# Supplementary Note: Interface Variants of an Antibody Fv against a Glycosyl Transferase Family 1 Domain-Containing Protein

Target, glycosyl transferase family 1 domain-containing protein from Acidobacteriota bacterium (possibly one domain of it): MKGTPVACRVAYNGVDPMRFSPGQGGDNSEPVILSVGNLHPIKGHELVVRAVAALKDTYSDLRYEIIGMGPEAHRLRALAEKLDIKSRVIFLGCCSRQEVADKMRQCSVFVLPSRYEALGCVYLEAMACGKATIGCHGQGISEIIRHGENGWLIKPESLAELVDGLFHLLGNPSLSERLGREGRRTTAEQFTLHHQAEHWLRIYRECIA

Starting design, antibody Fv (heavy chain HC, light chain LC, each numbered sequentially): VH: QVQLQESGPGLVAPSQSLSITCTVSGFSQTYYIDNWVRQPPGKGLEWLGMIKGDGTIHYNSALKSRLSISKDNSKSQVFLKMNSLHTDDTARYYCAREGPKNAVYWGQGTTLTVSS VL: DIVLTQSPASLSASVGETVTITCRASGNIATFLAWYQQKQGKSPQLLVYYVYDLADGVPSRFSGSGSGTQYSLKINSLQPDDFGSYYCQHISSGPRTFGGGTKLEIK

A model of the two together, with the target as the first chain:
Amino acid sequence: MKGTPVACRVAYNGVDPMRFSPGQGGDNSEPVILSVGNLHPIKGHELVVRAVAALKDTYSDLRYEIIGMGPEAHRLRALAEKLDIKSRVIFLGCCSRQEVADKMRQCSVFVLPSRYEALGCVYLEAMACGKATIGCHGQGISEIIRHGENGWLIKPESLAELVDGLFHLLGNPSLSERLGREGRRTTAEQFTLHHQAEHWLRIYRECIA
Amino acid sequence: QVQLQESGPGLVAPSQSLSITCTVSGFSQTYYIDNWVRQPPGKGLEWLGMIKGDGTIHYNSALKSRLSISKDNSKSQVFLKMNSLHTDDTARYYCAREGPKNAVYWGQGTTLTVSS
Amino acid sequence: DIVLTQSPASLSASVGETVTITCRASGNIATFLAWYQQKQGKSPQLLVYYVYDLADGVPSRFSGSGSGTQYSLKINSLQPDDFGSYYCQHISSGPRTFGGGTKLEIK
């Protein structure tokens, strides 16, 4: 074994389908965008805040809920205030894994327009909850999401594409539901913890053969 | 109630230019997508172009060199200009607005005849 | 730009019949397809968006289906008010190409 090079392989993260699963639809609740992740500039929370501002009178009850902490918090609050949407942007701080799953079930659309993301578990978790999920082209999630089929992809840093995507997804609950169902199917069939374990076993067998 | 009204010159000679105005009333949202569509007599619908709420413009690639779309938000107006007219440009010209929740509002259209 | 080919170009049917109109795309358009109805002398009206979603006020006897490059509009139990022309449209973030249309005439 020593001195034998290991071929580079990709191992996908898995999701716990017992914790991250669809819930009941809303009780006529107002539309909610959800992001989950550290409040770091690379995650693109600012882009979502700006998109909410662009849509504020088109979707007058729209709220943006943010789970996570990090250096961007003060800047994002100041931006929301500057854009006159302070009351629409809700910082939830750190949440337990169960609280994250509950928020994913309750949201209308999950969005994380990260500029640099291998494959974040958070995307698979939102998809497993049956939620329409927005990520970026050219990232790890773009290997899993097929735009318009099981999720929604935008060009990194494109406010125009994010606003367009949200305009359509928030304005068409049936479309959002279908993308969410297809995202759930994708994760249930290919990206559970069981699938992750099988993938690692296959890589292990290739290395010792 | 949302209403779209197209207005244009009616009759234009070949090689001249067309300018059509779409005036929108009863619409209060600031993000929407405005489309221009034409229909030659007895033929199908042809999409010409659109302008989105953020100012982004797209054109039918076959007609792009002759088309210009613009808007004046203060007057709630959208404009279509087409240069170098041919008799084949004779058609009914419509504007249509895509609003939230899959709403699409059409004008009645205005007829353009290109004839010497 | 995506090219949409509709078939048939024209169709005759009687009240009470069920008809199907097809739309073939020159490339994969996922679920980004709409259907329009246009009655003689009137502006087009949206029937279906994103393949499956009926516009407000559209009766449930209209239904859409399809994926990839192949799409259909089905009209059950034709009513007199259903006769006219039908167009599919690619609802792209850029060009929004229409199909050539299908004329549905009373037999």
């Amino acid at each position: 074994m020593k001195g034998t090079p290991v071929a580079c392989r990709v191992a996908y993260n898995g999701v716990d389908p017992m914790r991250f699963s669809p819930g009941q639809g809303g009780d006529n609740s107002e539309p909610v965008i959800l992001s989950v992740g550290n409040l770091h500039p690379i995650k693109g929370h600012e882009l979502v805040v700006r998109a909410v501002a662009a849509l504020k009178d088109t979707y007058s009850d729209l709220r943006y809920e943010i789970i996570g902490m990090g250096p961007e918090a003060h800047r994002l609050r100041a931006l929301a205030e500057k854009l006159d949407i302070k009351s629409r942007v809700i910082f939830l701080g750190c949440c337990s894994r169960q609280e994250v799953a509950d928020k994913m079930r309750q949201c209308s659309v999950f969005v994380l327009p990260s500029r640099y993301e291998a494959l974040g578990c958070v995307y698979l978790e939102a998809m497993a909850c049956g939620k329409a999920t927005i990520g970026c082209h050219g990232q790890g999630i773009s290997e899993i999401i097929r735009h318009g089929e099981n999720g929604w992809l935008i060009k990194p840093e494109s406010l125009a594409e994010l606003v367009d995507g949200l305009f359509h997804l928030l304005g068409n609950p049936s479309l959002s539901e279908r993308l969410g169902r297809e995202g759930r199917r994708t994760t249930a069939e290919q990206f559970t913890l069981h699938h992750q374990a099988e993938h690692w076993l296959r890589i292990y067998r290739e290395c010792i053969a | 109630q949302v209403q779209l009204q197209e207005s244009g010159p009616g009759l234009v000679a070949p090689s001249q230019s067309l300018s059509i105005t779409c005036t929108v009333s009863g619409f209060s949202q600031t993000y929407y997508i405005d489309n221009w569509v034409r229909q030659p007599p007895g033929k199908g619908l042809e999409w010409l172009g659109m302008i989105k709420g953020d100012g982004t413009i797209h054109y039918n690639s076959a007609l792009k060199s002759r088309l210009s779309i613009s808007k004046d938000n203060s007057k709630s107006q959208v404009f279509l200009k087409m240069n170098s007219l041919h008799t084949d440009d004779t058609a009914r010209y419509y504007c249509a607005r895509e609003g939230p929740k899959n709403a699409v509002y059409w004008g009645q259209g205005t007829t353009l005849t290109v004839s010497s | 730009d995506i090219v949409l080919t509709q078939s048939p170009a024209s169709l005759s049917a009687s009240v009470g019949e069920t008809v199907t109109i097809t739309c073939r795309a020159s490339g994969n358009i996922a679920t980004f397809l709409a259907w329009y109805q246009q009655k003689q002398g009137k502006s087009p009206q949206l029937l279906v968006y994103y393949v499956y979603d009926l516009a407000d006020g559209v009766p449930s006897r209209f239904s859409g289906s399809g994926s990839g490059t192949q799409y259909s509009l089905k009209i059950n139990s034709l009513q007199p008010d259903d006769f006219g022309s039908y167009y599919c449209q690619h609802i792209s973030s850029g060009p929004r190409t229409f199909g050539g249309g299908t004329k549905l005439e009373i037999k």

No molecule described here has been made or assayed; the structures and the effects on binding are all computed.

## CDR-H1, CDR-H2 and CDR-L2

The first variant combines HC Tyr31Arg with LC Tyr52Asp. Its predicted affinity falls sharply relative to the reference, which at this point is the starting design. In the reference, HC Tyr31 lies against target Leu55, Val163 and Phe167, while LC Tyr52 rests on target Arg178. Neither replacement is placed with confidence. A charged arginine probably suits the apolar patch under HC Tyr31 poorly, but the pair leaves each mutation's share of the loss open. The reference is unchanged.

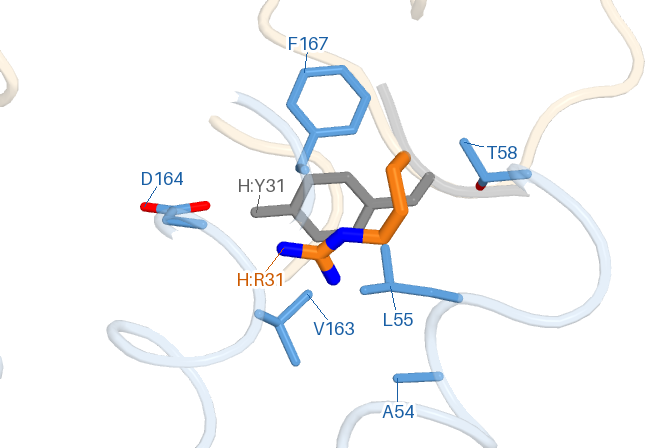
Close-up of HC Tyr31Arg, with the old side chain in gray, the new one in orange and target residues, including Leu55, Val163 and Phe167, in blue. Each close-up shows one of several predicted models, with close polar atoms joined by dashes; the discussion ignores those that don't recur across predictions.

The next variant carries HC Thr56Ser and HC His58Phe, both in CDR-H2. It outperforms the reference in silico. Neither original residue has a steady contact with the target, and neither replacement acquires one, so the modelled contacts do not explain the gain. Nor can it be assigned to one mutation. Both are carried forward, and the design with HC Ser56 and HC Phe58 becomes the reference.

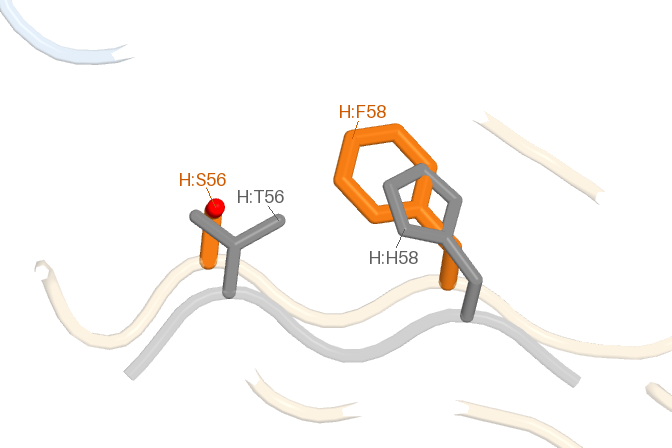
Close-up of HC Thr56Ser and HC His58Phe, where no target residue is close enough to be drawn.

LC Tyr50Phe is tried alone in CDR-L2. Predicted affinity is essentially unchanged. LC Tyr50 sits against target His168, Asn172 and Leu175; LC Phe50 keeps all three, also reaches target Trp152, and makes a hydrogen bond to target Arg178 through its own backbone. Elsewhere, HC Gln29 gains a contact with target Thr58 and LC Ala30 loses one with target Glu149. The shared aromatic ring probably accounts for the similar result. The reference keeps LC Tyr50.

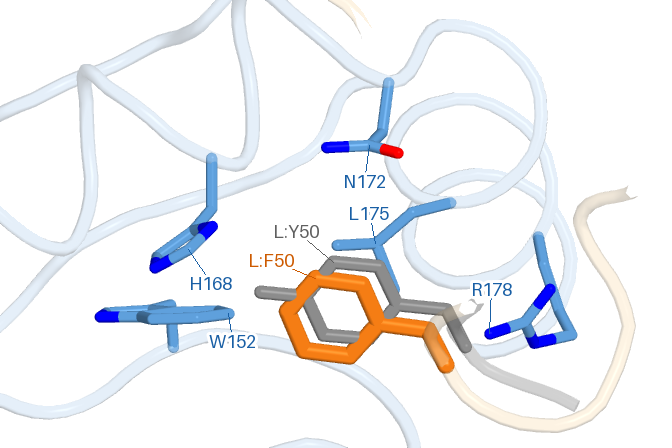
Close-up of LC Tyr50Phe with target residues including His168, Asn172, Leu175 and Arg178.

## CDR-H1 and CDR-L1

HC Tyr31Asp places an acidic residue in CDR-H1. The variant underperforms the reference in silico by a wide margin. HC Tyr31 covers target Leu55, Val163 and Phe167, and its backbone hydrogen-bonds to target Thr58. The model finds no reliable placement for HC Asp31. A small, negatively charged side chain offers little to this largely apolar patch, which is a likely reason for the loss. HC Tyr31 stays in the reference.

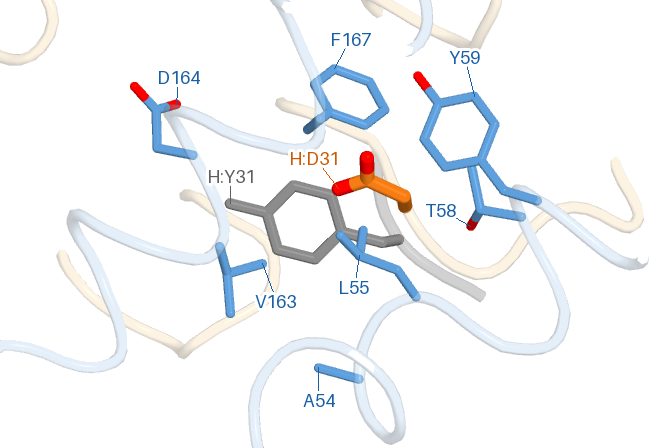
Close-up of HC Tyr31Asp, the variant laid onto the earlier design's pose, with target residues including Leu55, Val163 and Phe167.

Two light-chain mutations come together next: LC Phe32Trp in CDR-L1 and LC Ser93Ala in CDR-L3. Predicted affinity drops steeply. LC Phe32 nestles against target His147, Gly148 and Trp152, whereas LC Ser93 has only a marginal contact with target Asp164. Neither new side chain is confidently positioned. The larger tryptophan may not fit where phenylalanine did, although the pairing prevents a firm assignment. The reference is retained.

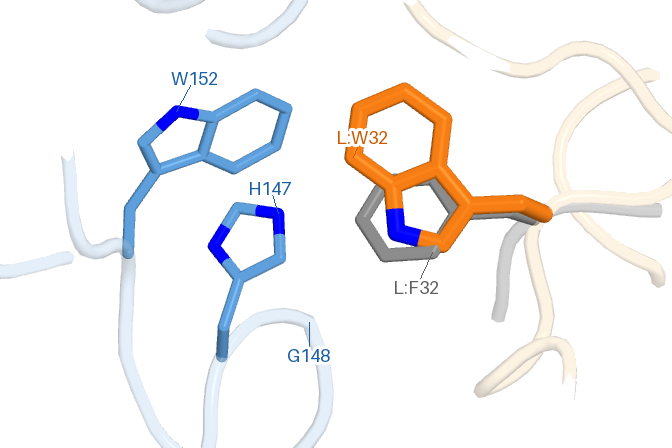
Close-up of LC Phe32Trp with target His147, Gly148 and Trp152.

HC Ile33Val is combined with LC Ala30Met. The variant falls far below the reference in predicted affinity. HC Ile33 touches target Phe167, and the shorter valine has no steady contact. LC Met30 keeps the neighbors of LC Ala30, target Gly148 and Glu149. Around them, HC Pro100 loses target Phe167 and LC Phe32 loses target His147, while LC Asp53 gains a hydrogen bond to target Ser174. Reduced apolar contact with Phe167 may contribute, but the two mutations remain unseparated. Neither is kept.

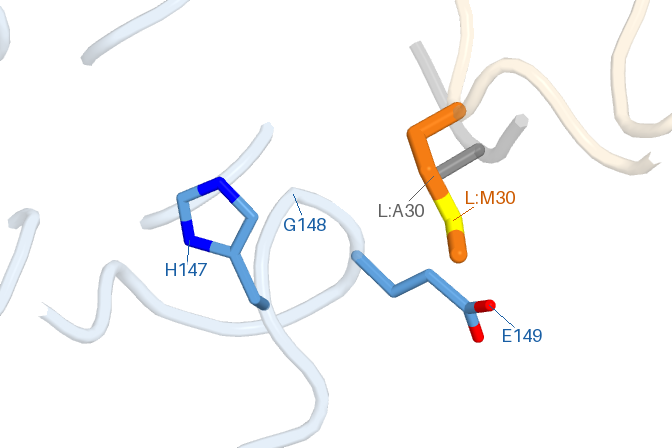
Close-up of LC Ala30Met with target His147, Gly148 and Glu149.

HC Tyr31Arg now appears by itself, in the current reference. Predicted affinity again falls sharply. The aromatic contacts of HC Tyr31 with target Leu55, Val163 and Phe167, and its backbone hydrogen bond to target Thr58, give way to an arginine with no dependable pose. This single mutation is therefore enough for a large predicted loss, consistent with a poor match between a full positive charge and an apolar surface. Tyrosine remains.

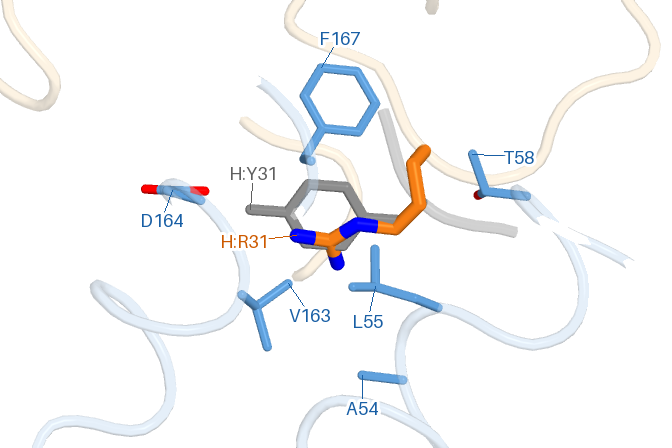
Close-up of HC Tyr31Arg with target residues including Leu55, Val163 and Phe167.

## CDR-H3, CDR-L1 and CDR-L2

HC Pro100Lys changes a CDR-H3 residue that sits against target Thr58, Tyr59 and Phe167. Predicted affinity rises. HC Lys100 retains all three contacts and adds a hydrogen bond from its side chain to the backbone of target Thr58, though LC Ala30 loses its contact with target Glu149. Lysine plausibly helps because it joins a long hydrocarbon stretch to a polar end. The mutation is carried forward, and the reference now contains HC Ser56, HC Phe58 and HC Lys100.

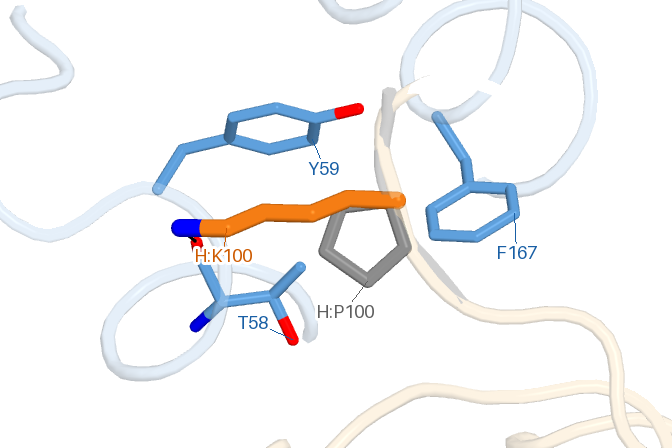
Close-up of HC Pro100Lys with target Thr58, Tyr59 and Phe167.

The following variant pairs HC Asn102Gln with LC Phe32Gly. It underperforms the reference by a large margin in silico. HC Asn102 hydrogen-bonds to target Asn172, and LC Phe32 covers target His147, Gly148 and Trp152. Neither replacement has a trustworthy pose. Glycine has no side chain with which to replace the aromatic contacts, a probable part of the problem, but the contribution of HC Gln102 cannot be read from this pair. Both original residues stay.

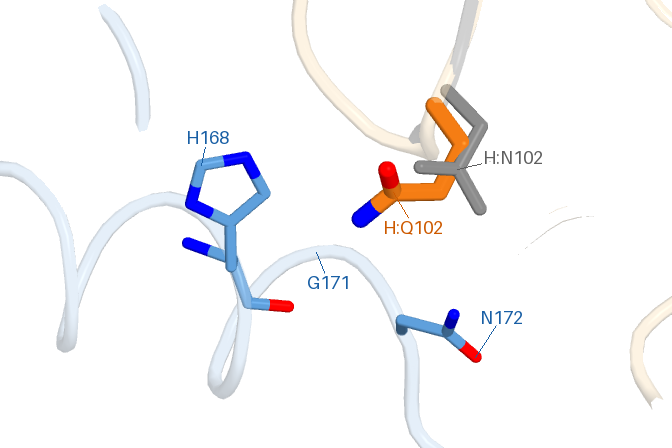
Close-up of HC Asn102Gln with target His168, Gly171 and Asn172.

LC Phe32Val and LC Asp53Ser are introduced together. Predicted affinity falls heavily. The reference has LC Phe32 against target His147, Gly148 and Trp152, and LC Asp53 in a salt bridge with target Arg178. The model places neither LC Val32 nor LC Ser53 with confidence. Valine lacks an aromatic ring and serine lacks a negative charge, so either substitution could plausibly weaken the interface; their effects are not isolated. The reference does not change.

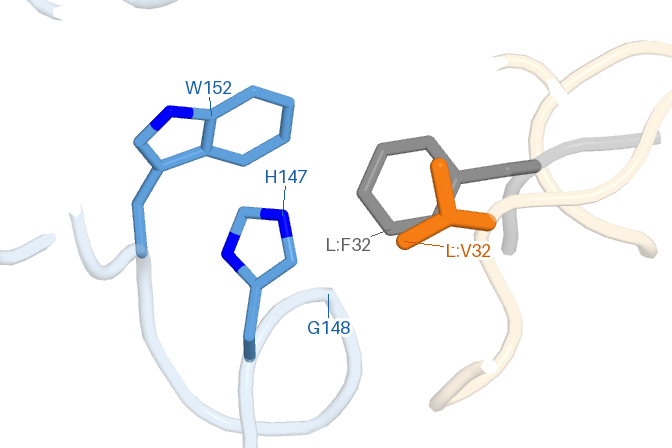
Close-up of LC Phe32Val with target His147, Gly148 and Trp152.

## CDR-H1 and CDR-H3

HC Tyr31Phe removes only the tyrosine hydroxyl. Even so, predicted affinity falls sharply. HC Phe31 preserves the contacts with target Leu55, Val163 and Phe167 and the backbone hydrogen bond to target Thr58. The one recorded loss is farther away, between LC Thr31 and target Leu175. The hydroxyl appears to matter, yet the modelled contacts do not show why. HC Tyr31 is retained.

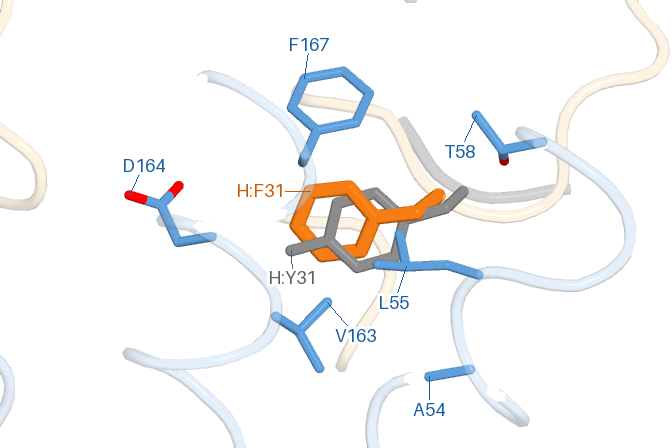
Close-up of HC Tyr31Phe with target residues including Leu55, Thr58, Val163 and Phe167.

HC Asn102Gln is next examined alone. The variant is predicted to bind far more weakly than the reference. The hydrogen bond between HC Asn102 and target Asn172 disappears, leaving HC Gln102 with only marginal contacts to target Gly171 and Asn172. HC Ile33 gains target Phe167 and LC Asp53 gains a hydrogen bond to target Asn172, while LC Thr31 loses target Leu175. Glutamine has the same amide group on a longer side chain, so size is the likely difficulty. Asparagine stays.

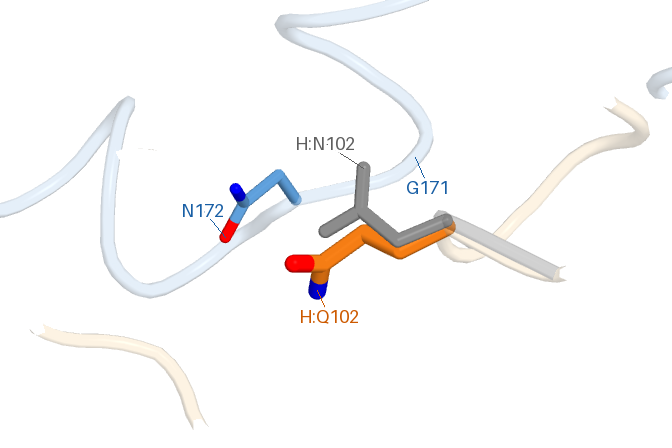
Close-up of HC Asn102Gln with target Gly171 and Asn172.

## CDR-L1, CDR-H2 and CDR-H3

LC Ala30Tyr puts a large aromatic residue in CDR-L1. Predicted affinity declines severely. LC Ala30 rests against target Gly148, but no confident position emerges for LC Tyr30. Its much greater size probably makes it hard to accommodate here. The reference keeps alanine.

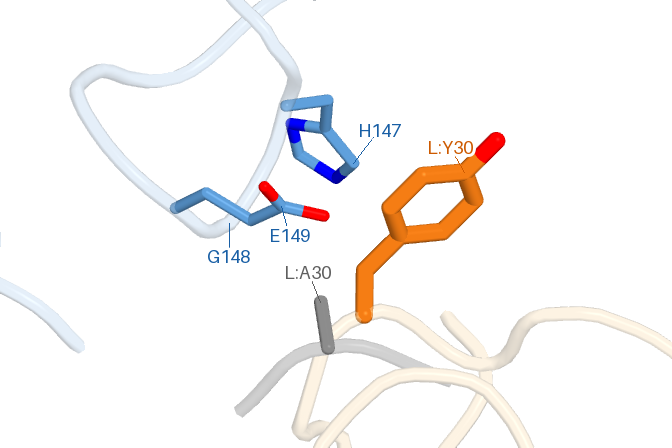
Close-up of LC Ala30Tyr with target His147, Gly148 and Glu149.

HC Asp54Ala and HC Lys101Pro are tested as a pair. The result is a large fall in predicted affinity. HC Ala54 preserves the contact with target Ala160, and HC Pro101 exchanges a marginal contact with target Gly171 for contacts with target Phe167 and Asn172. HC Ile33 also gains Phe167, HC Lys52 gains a packing contact with Asp164, and LC Thr31 gains a hydrogen bond to Arg178. Against this, LC Ala30 loses target Gly148, and LC Thr31 loses both Gly148 and Leu175. These mixed changes do not settle the cause or separate the mutations. Neither is adopted.

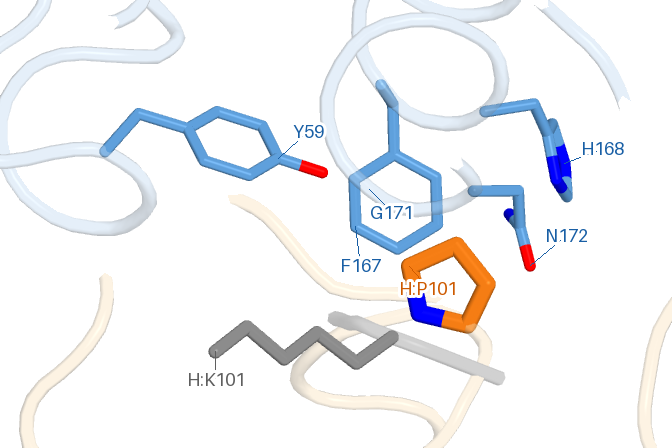
Close-up of HC Lys101Pro with target residues including Phe167, Gly171 and Asn172.

LC Ala30Ser is a much smaller change at the same CDR-L1 position. It nevertheless underperforms the reference in silico by a wide margin. The LC Ser30 side chain hydrogen-bonds to the backbone of target His147, LC Thr31 gains a similar bond to Gly148, and LC Asp53 gains one to Asn172. Meanwhile, LC Asn28 loses its hydrogen bond to target Glu149, and LC Thr31 loses its packing against Gly148 and Leu175. The added polarity may disturb this arrangement, but the contact changes point both ways. LC Ala30 remains.

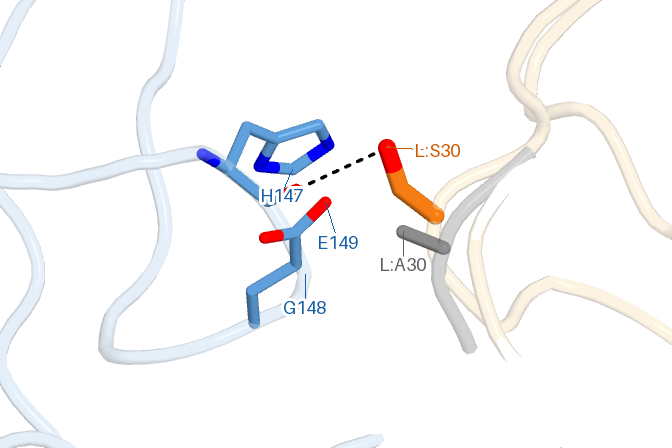
Close-up of LC Ala30Ser with target His147, Gly148 and Glu149.

HC Gly99Ala is joined by LC Arg96Tyr. Predicted affinity holds level. HC Ala99 has the same marginal contact with target Phe167 as glycine, and position 96 of LC has no steady target contact before or after. HC Ile33 gains a contact with Phe167. The minor direct role of both sites is consistent with the flat result. Neither mutation is carried forward.

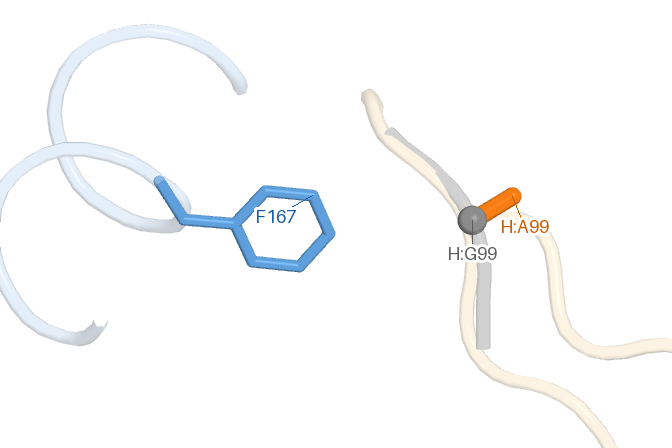
Close-up of HC Gly99Ala with target Phe167.

HC Lys101Arg exchanges one positively charged residue for another. The variant performs about as well as the reference in silico. HC Lys101 only grazes target Gly171, while HC Arg101 rests on it more firmly, and LC Ala30 regains target Glu149. The unchanged charge may explain why so little shifts. The reference keeps HC Lys101.

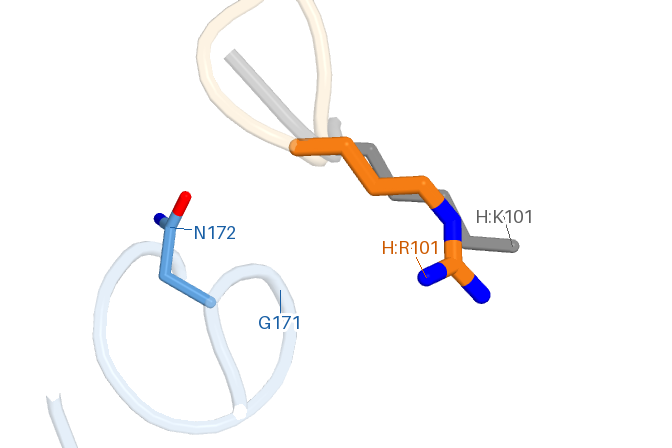
Close-up of HC Lys101Arg with target Gly171 and Asn172.

## The complete interface

The best design overall is the starting antibody with HC Thr56Ser, HC His58Phe and HC Pro100Lys. Its predicted affinity is far higher than that of the start.

Final design: VH: QVQLQESGPGLVAPSQSLSITCTVSGFSQTYYIDNWVRQPPGKGLEWLGMIKGDGSIFYNSALKSRLSISKDNSKSQVFLKMNSLHTDDTARYYCAREGKKNAVYWGQGTTLTVSS VL: DIVLTQSPASLSASVGETVTITCRASGNIATFLAWYQQKQGKSPQLLVYYVYDLADGVPSRFSGSGSGTQYSLKINSLQPDDFGSYYCQHISSGPRTFGGGTKLEIK

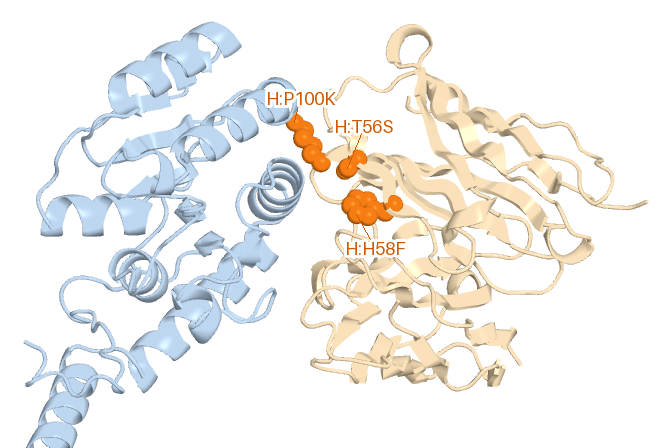
The whole final complex, with the target pale blue, the binder pale orange and the side chains that differ from the start shown as orange spheres.

For this target, the predictions favor tyrosine at HC position 31, against the patch formed by target Leu55, Val163 and Phe167. Arginine, aspartate and even phenylalanine are each predicted to be much worse, so both the ring and the hydroxyl seem to count. At HC position 100, they favor lysine, which combines packing with a hydrogen bond to the target backbone. At HC position 102, asparagine is preferred to the longer glutamine.

On the light chain, alanine is favored at position 30: serine and tyrosine both cost heavily, and methionine fails in a pair. Phenylalanine at position 32 suits the surface around target His147, Gly148 and Trp152, although its replacements were tried only alongside other mutations. The same doubt applies to LC Asp53, whose negative charge complements target Arg178. Position 50 needs an aromatic ring but tolerates tyrosine or phenylalanine.

The predictions advise against charge on the apolar HC patch, extra bulk or polarity at LC position 30, and a longer amide at HC position 102. The gain from HC Ser56 and HC Phe58 is a reminder that residues away from the target can matter for reasons its contacts do not reveal.